Refining a minibinder against a DUF1318 domain-containing protein

The surface that this binder covers is formed by two helices and the short loop between them. It is rich in lysines, whose positive charges border a patch of leucine, isoleucine, valine and alanine. It belongs to the target, a DUF1318 domain-containing protein from Gammaproteobacteria.

Target sequence: MKASKLLVTFTALSMAFSAWALSLDSAKNQGLVGETASGYLAAVSSNAQVQALIDDVNAKRKAKYQQLAKKNGISLSQVEALAGKKAIEKTAKGHYVKVNGSWVKK

The starting design is a helical minibinder of 85 residues: EEDDEDDKIAMAFEELLELLEKSGDITIDEARDLFRDVAKKHLPDELTNILVSFFERKISGLKDDKDGYVDYDVVKEFFQDIMDI

Predicted structure:
Amino acid sequence: MKASKLLVTFTALSMAFSAWALSLDSAKNQGLVGETASGYLAAVSSNAQVQALIDDVNAKRKAKYQQLAKKNGISLSQVEALAGKKAIEKTAKGHYVKVNGSWVKK
Amino acid sequence: EEDDEDDKIAMAFEELLELLEKSGDITIDEARDLFRDVAKKHLPDELTNILVSFFERKISGLKDDKDGYVDYDVVKEFFQDIMDI
Repeated sequence: MKASKLLVTFTALSMAFSAWALSLDSAKNQGLVGETASGYLAAVSSNAQVQALIDDVNAKRKAKYQQLAKKNGISLSQVEALAGKKAIEKTAKGHYVKVNGSWVKK
Repeated sequence: EEDDEDDKIAMAFEELLELLEKSGDITIDEARDLFRDVAKKHLPDELTNILVSFFERKISGLKDDKDGYVDYDVVKEFFQDIMDI
């Protein structure tokens, strides 16, 4: 009984953590993150959850850009620049992009 | 709702691939010049220059292969990779 009570507590906590995961779409809808010309996300309004999302997405993007640059013998910085240009262009109405150091809502 | 630059990039890539498929015997230099003409048709100058630069670096890395002629499958895979950026 005592061990079962502890397991239930851990299970509930685990489910609560899953329910609180911030998605990229949600962060963009809330105006918390935006796209930049560098090809990476930046925080419009920062907190620990937002920064964790940004770090995770940007690490995955960096790995992808590096892989594509290496595979094709092209410049990583040019891959990043193209990705940034595409990301800003594709940003939906109401979401943020960084233009000349300032956040602009599309 | 609005045409995006990805659609225009894809159109440029598809047009070049169609020309390469029909031509068969295009040198790397000829493919570069053809790609510039095709990209200018669909894209603004800045994006054209970026994509031509990517293409030139890619094909420069291929010069030791294929006697200076374009490999269609290599170009197609390269374009797919660029679209995935």

Nothing here is measured in a laboratory: structures and outcomes alike are computed. Each step makes one or more replacements in the binder and is compared with the reference, the best design so far, which is initially the starting design. Residues belong to the binder unless identified as the target's.

Step 1 makes D81A in helix 4. Asp81 rests against target Leu68 and Lys71, forms a salt bridge with that lysine and hydrogen-bonds to target Asn72. Where this replacement is made, predicted affinity falls steeply. The variant has no reliable placement on the target. Alanine can form neither polar interaction and offers less surface, which suggests that the aspartate is an anchor.

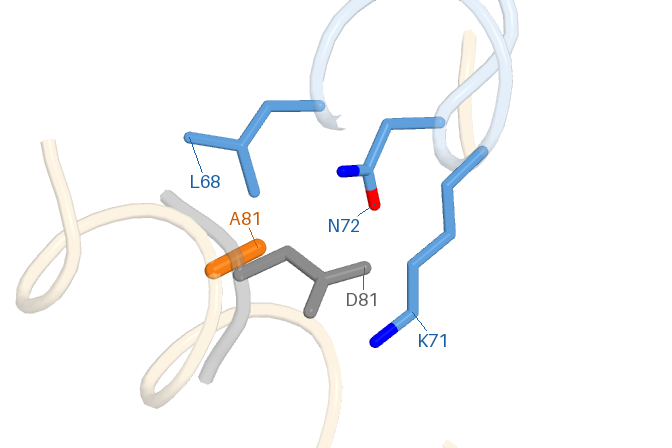
D81A near target Leu68, Lys71 and Asn72, with the old side chain in gray, the new one in orange and target residues in blue. Here and below, any dashes link polar atoms that lie close in one sampled model; the discussion ignores those that don't recur across predictions.

Step 2 combines D6T, F78Y and D84E. Asp6 in helix 1 pairs with target Lys86 and Lys90. In helix 4, Phe78 lies against target Asn72 and Ile74, and Asp84 shares a backbone hydrogen bond with target Lys64. Relative to the reference, these replacements make a far poorer predicted binder. No dependable complex emerges. Lost charge pairing or a poorly accommodated tyrosine hydroxyl could be responsible, but the three effects cannot be separated.

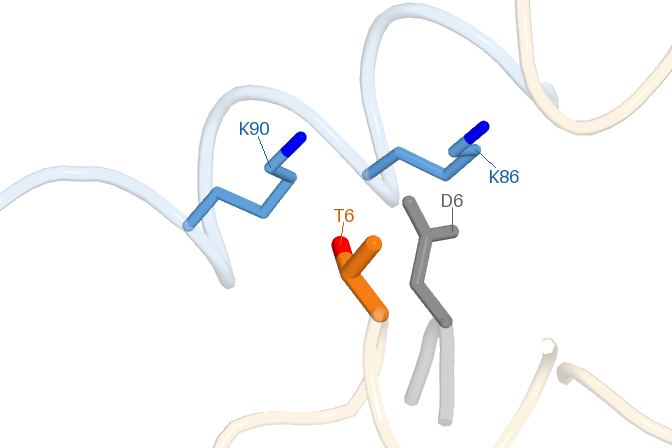
D6T beside target Lys86 and Lys90.

Step 3 makes E5Q in helix 1. Glu5 forms a salt bridge with target Lys85 but also presses against the like-charged target Glu89. With E5Q, the modelled complex seems about as tightly bound, and the reference stands. Gln5 keeps the contact with target Glu89, while Glu46 now meets target Lys85. Removing the charge probably gives up an attraction and a repulsion together.

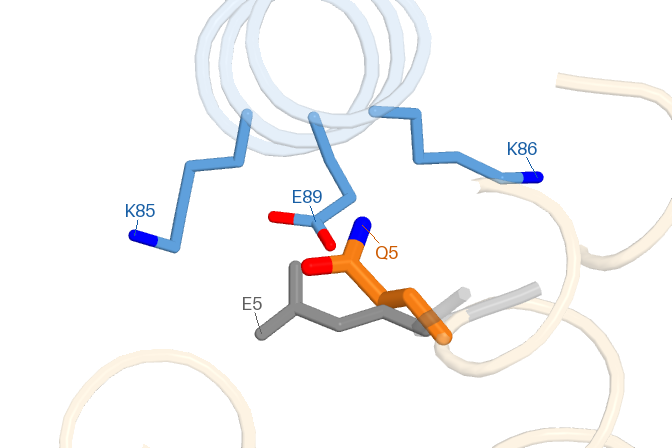
E5Q with target Lys85, Lys86 and Glu89.

Step 4 brings together F54Y, E77M and I85V. Phe54 in helix 3 covers target Ile74, Gln78, Val79 and Leu82, and Glu77 in helix 4 pairs with target Lys71. The terminal Ile85 nestles among target Leu68, Val79, Leu82 and Ala83. Where these changes are made, computed affinity drops sharply, and the binder's position becomes uncertain. An added hydroxyl and a shortened side chain may both suit the hydrophobic patch poorly, though neither is tested alone.

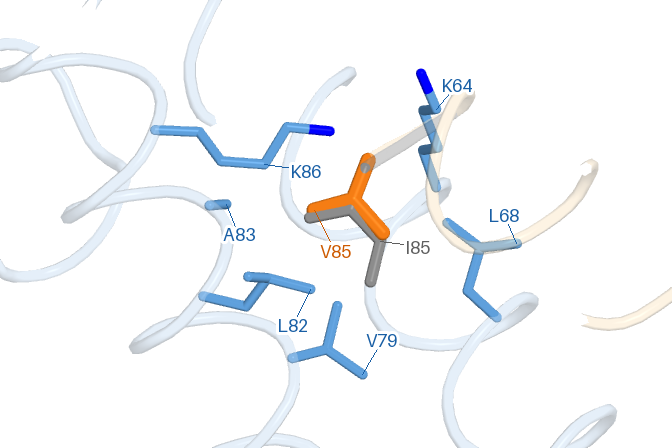
I85V among target Leu68, Val79, Leu82 and Ala83.

Step 5 pairs F54L with I82Y. Phe54 occupies the hydrophobic patch, and Ile82 in helix 4 makes a backbone hydrogen bond to target Lys86. Compared with the reference, the pair is predicted to make a much poorer binder. There is no trustworthy arrangement to inspect. Branched leucine may fit the patch badly, or the bulky tyrosine may crowd the end of helix 4.

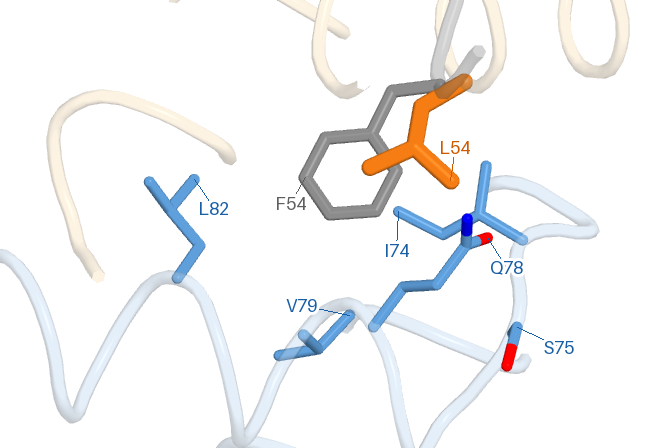
F54L overlaid on the reference's pose, near target Ile74, Gln78, Val79 and Leu82.

Step 6 introduces R57Y and I82E. Arg57 in helix 3 leans on target Ile74, while Ile82 has its backbone bond to target Lys86. With both replacements, the modelled complex seems far more loosely bound, and its geometry is unresolved. A backbone bond needs no particular side chain, so any harm from Glu82 may come from putting a charge near nonpolar surface. Tyr57 could also contribute.

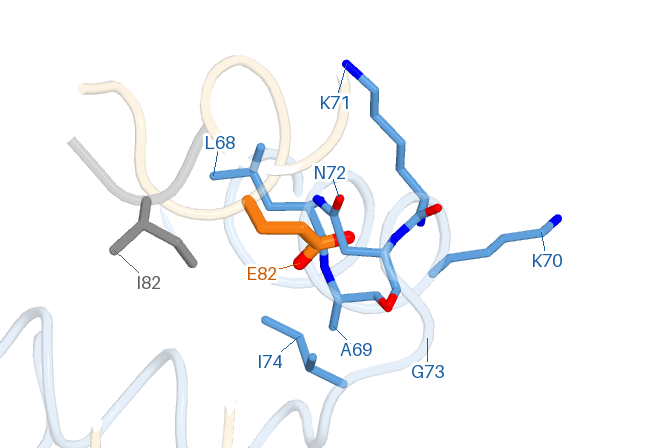
I82E overlaid on the reference's pose, with target residues Leu68 through Ile74.

Step 7 makes R57L, D84E and I85N. Arg57 touches target Ile74, Asp84 has a backbone bond to target Lys64, and Ile85 sits in the hydrophobic patch. Where the three are replaced, expected affinity plunges. The variant cannot be positioned with confidence. Polar asparagine on a nonpolar surface is a plausible cause, although the other two changes are not ruled out.

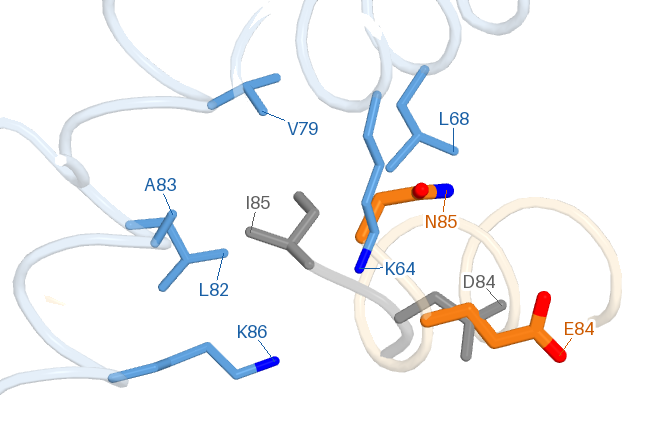
I85N and D84E overlaid on the reference's pose, near target Lys64, Leu68, Val79 and Leu82.

Step 8 combines D81L and I82E, at the residues that bond to target Lys71 and Asn72 and to target Lys86, respectively. Relative to the reference, they make a far weaker predicted binder, again without a credible docking. Leucine offers more surface than alanine but likewise lacks a carboxylate. This fits a need for polar interactions at position 81, though Glu82 confounds the comparison.

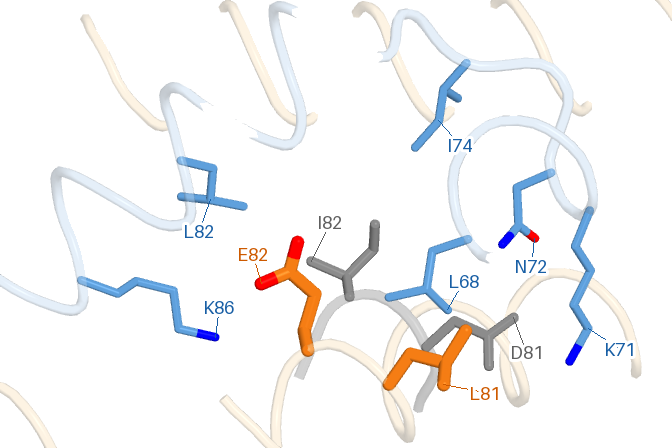
D81L and I82E overlaid on the reference's pose, near target Lys71, Asn72, Leu82 and Lys86.

Step 9 makes F78M alone, replacing the ring that lies on target Asn72 and Ile74. With F78M, the computed complex seems much more loosely bound. Met78 only grazes target Asn72. Glu46 and Ile50 gain contacts around target Leu82 and Lys85, but the Glu5 salt bridge disappears, as do the hydrogen bonds from Lys58 to target Asn72 and from Met83 to target Lys86. Such scattered changes suggest that the rigid ring helps seat the whole binder.

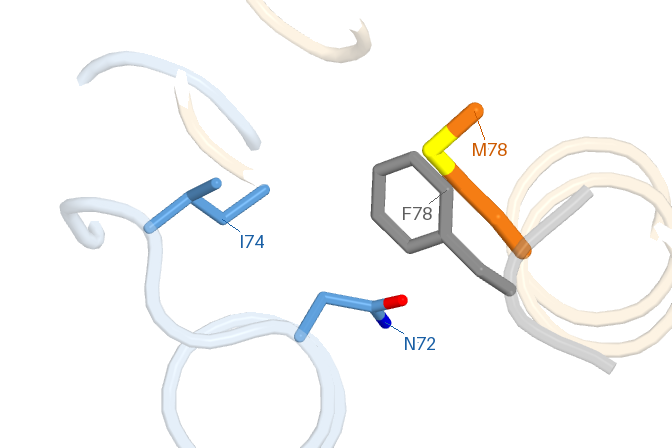
F78M beside target Asn72 and Ile74.

Step 10 applies F54M and R57D to a reference that is still the starting design. Phe54 spans target Ile74, Gln78, Val79 and Leu82, and Arg57 touches target Ile74. Where these replacements are made, predicted affinity climbs, and the variant becomes the reference. Met54 retains target Gln78, Val79 and Leu82, while Asp57 hydrogen-bonds to that glutamine. Flexible methionine may conform well to the patch, and exchanging a positive charge for a negative one should suit a lysine-rich target. The credit belongs to the pair.

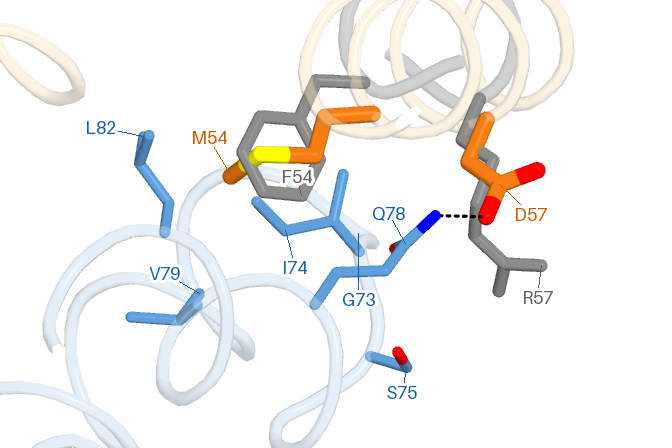
F54M and R57D with target Ile74, Gln78, Val79 and Leu82.

Step 11 makes K58R in helix 3, where Lys58 touches and hydrogen-bonds to target Asn72. Relative to the reference, K58R gives a roughly equivalent predicted binder and is not kept. Arg58 preserves both interactions, so either long hydrogen-bond donor appears to serve. Elsewhere Ile82 gains target Leu82, while Phe78 loses target Ile74 and Met83 loses its backbone bond to target Lys86.

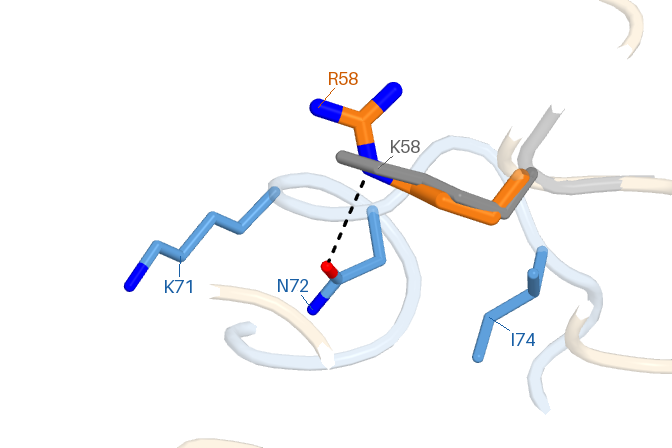
K58R near target Lys71, Asn72 and Ile74.

Step 12 makes I50L in helix 3, where Ile50 contacts target Leu82. With I50L, the modelled complex seems more tightly bound, and the replacement is carried forward. Leu50 reaches target Gln78 and Ala81 as well as target Leu82. Ile82 also gains that leucine, while Phe78 loses target Ile74. Leucine is the same size as isoleucine but branches farther from the backbone, so the gain probably reflects shape, perhaps helped by its greater preference for helices.

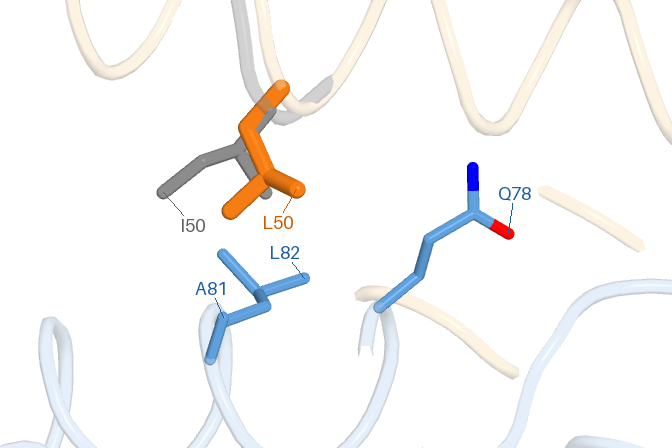
I50L with target Gln78, Ala81 and Leu82.

Step 13 combines D4T, E5I and G61H. Asp4, in a loop, just brushes target Lys90, and Glu5 lies against target Glu89, by now without its salt bridge. Gly61 in helix 3 has no consistent partner. Where these changes are made, computed affinity rises, and all three enter the reference.

Ile5 lies along target Lys85, Lys86 and Glu89, with a backbone hydrogen bond to the glutamate. His61 touches target Gly73 and bonds to its backbone, whereas Thr4 scarcely reaches target Glu89. Phe78 regains target Ile74, but Leu51 loses target Leu82 and Ile85 loses target Leu68. Relief of repulsion, packing on the lysines' hydrocarbon stems and the new loop contact could each help, but none is isolated.

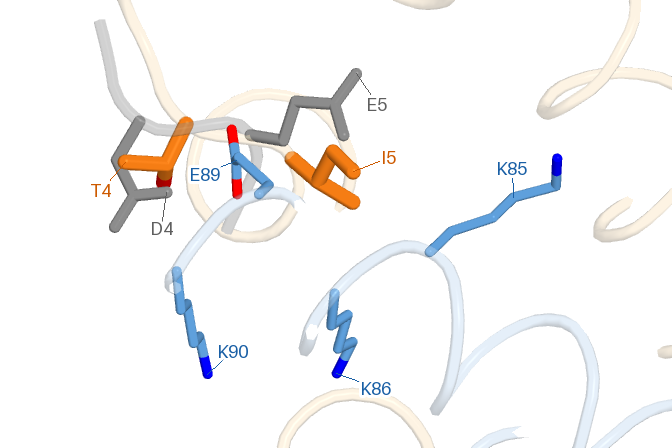
E5I and D4T near target Lys85, Lys86, Glu89 and Lys90.

Step 14 pairs E77H with F78W. Glu77 forms a salt bridge with target Lys71, and Phe78 rests on target Asn72 and Ile74. Against the reference, the pair makes a far poorer predicted binder. His77 finds no stable partner, and Trp78 keeps only target Asn72. Asp6 and Ile82 also lose packing, although Leu51 regains some. The larger ring may unseat helix 4, with the lost salt bridge possibly adding to the cost.

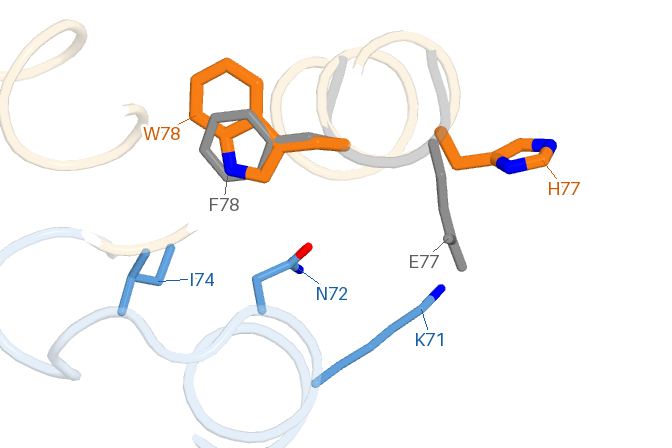
F78W and E77H beside target Lys71, Asn72 and Ile74.

Step 15 makes D57G and F78T. In the reference, Asp57 touches target Ile74 and bonds to target Gln78, while Phe78 covers target Asn72 and Ile74. With these replacements, the modelled complex seems far more loosely bound. Gly57 merely skims the target loop, and Thr78 makes no lasting contact. Leu51 and His61 gain contacts, but Asp81 loses its packing on target Leu68 and Lys71 and its bond to target Asn72. Shrinking both side chains appears to disturb this neighbouring anchor.

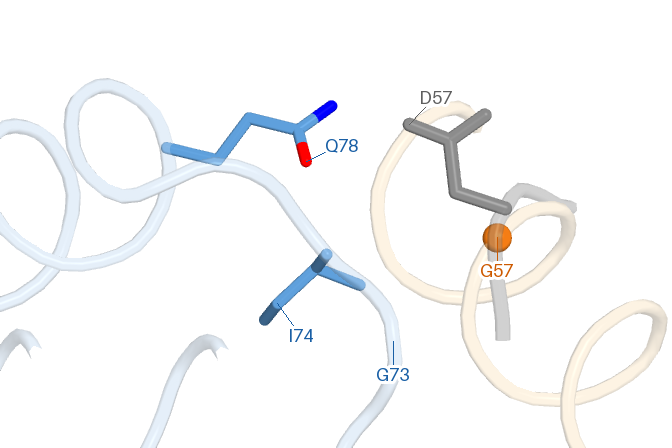
D57G near target Gly73, Ile74 and Gln78.

Step 16 introduces S53A and E77D. Ser53 in helix 3 hydrogen-bonds to target Gln78, and Glu77 pairs with target Lys71. Where both replacements are made, predicted affinity is essentially preserved, and the reference stays. Ala53 hardly reaches the glutamine, Asp77 has no regular partner, and Met54 loses a contact it had acquired with target Ile74. The lost contacts do not explain the unchanged result, though polar bonds often add little when water can substitute for them.

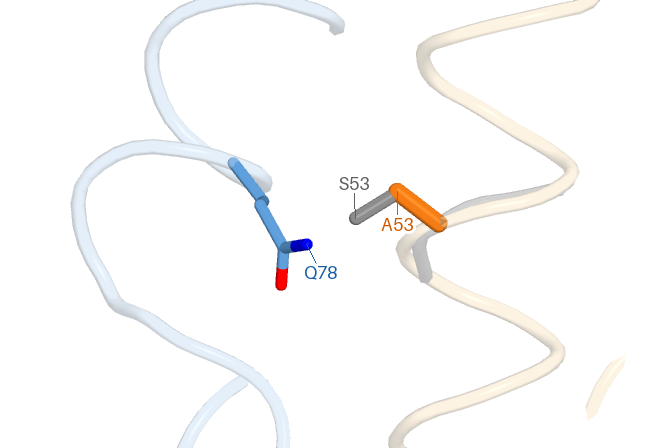
S53A beside target Gln78.

The best design overall is the one from step 13. It carries D4T, E5I, I50L, F54M, R57D and G61H, has a confidently modelled interface, and is predicted to bind far better than the start.

Final sequence: EEDTIDDKIAMAFEELLELLEKSGDITIDEARDLFRDVAKKHLPDELTNLLVSMFEDKISHLKDDKDGYVDYDVVKEFFQDIMDI

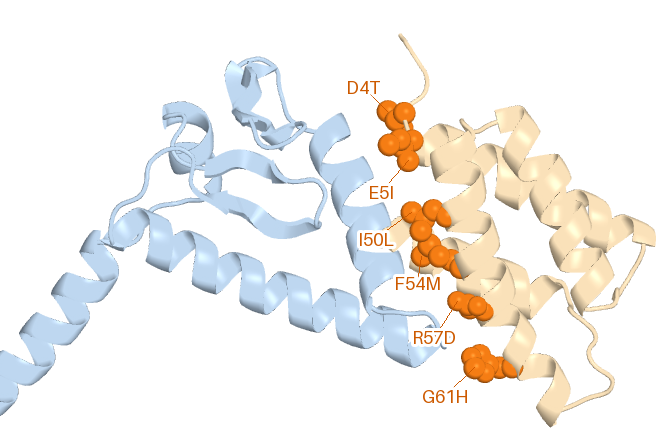
The whole final complex, with the target in pale blue, the binder in pale orange and side chains that differ from the start as orange spheres.

For this target, the predictions favor nonpolar side chains over the hydrophobic patch around target Val79 and Leu82, supplied here by Leu50, Met54, Ile82 and Ile85. Beside them, Phe78 on target Asn72 and Ile74, and Asp81 on target Lys71 and Asn72, are the clearest anchors, since replacing either alone is very costly. At the rim, the favored design places Ile5 along target Lys85, Lys86 and Glu89, and acidic Asp6 between target Lys86 and Lys90. It also offers hydrogen bonds from Asp57 to target Gln78, from lysine or arginine at 58 to target Asn72, and from His61 to target Gly73. Several of these preferences rest on grouped replacements, and positions 53 and 77 appear to tolerate modest shortening.

The predictions argue against removing the carboxylate at 81 or exchanging the phenylalanine at 78. Less directly, they discourage a smaller or polar residue at 85, a charged or aromatic one at 82, and an unpaired negative charge beside target Glu89.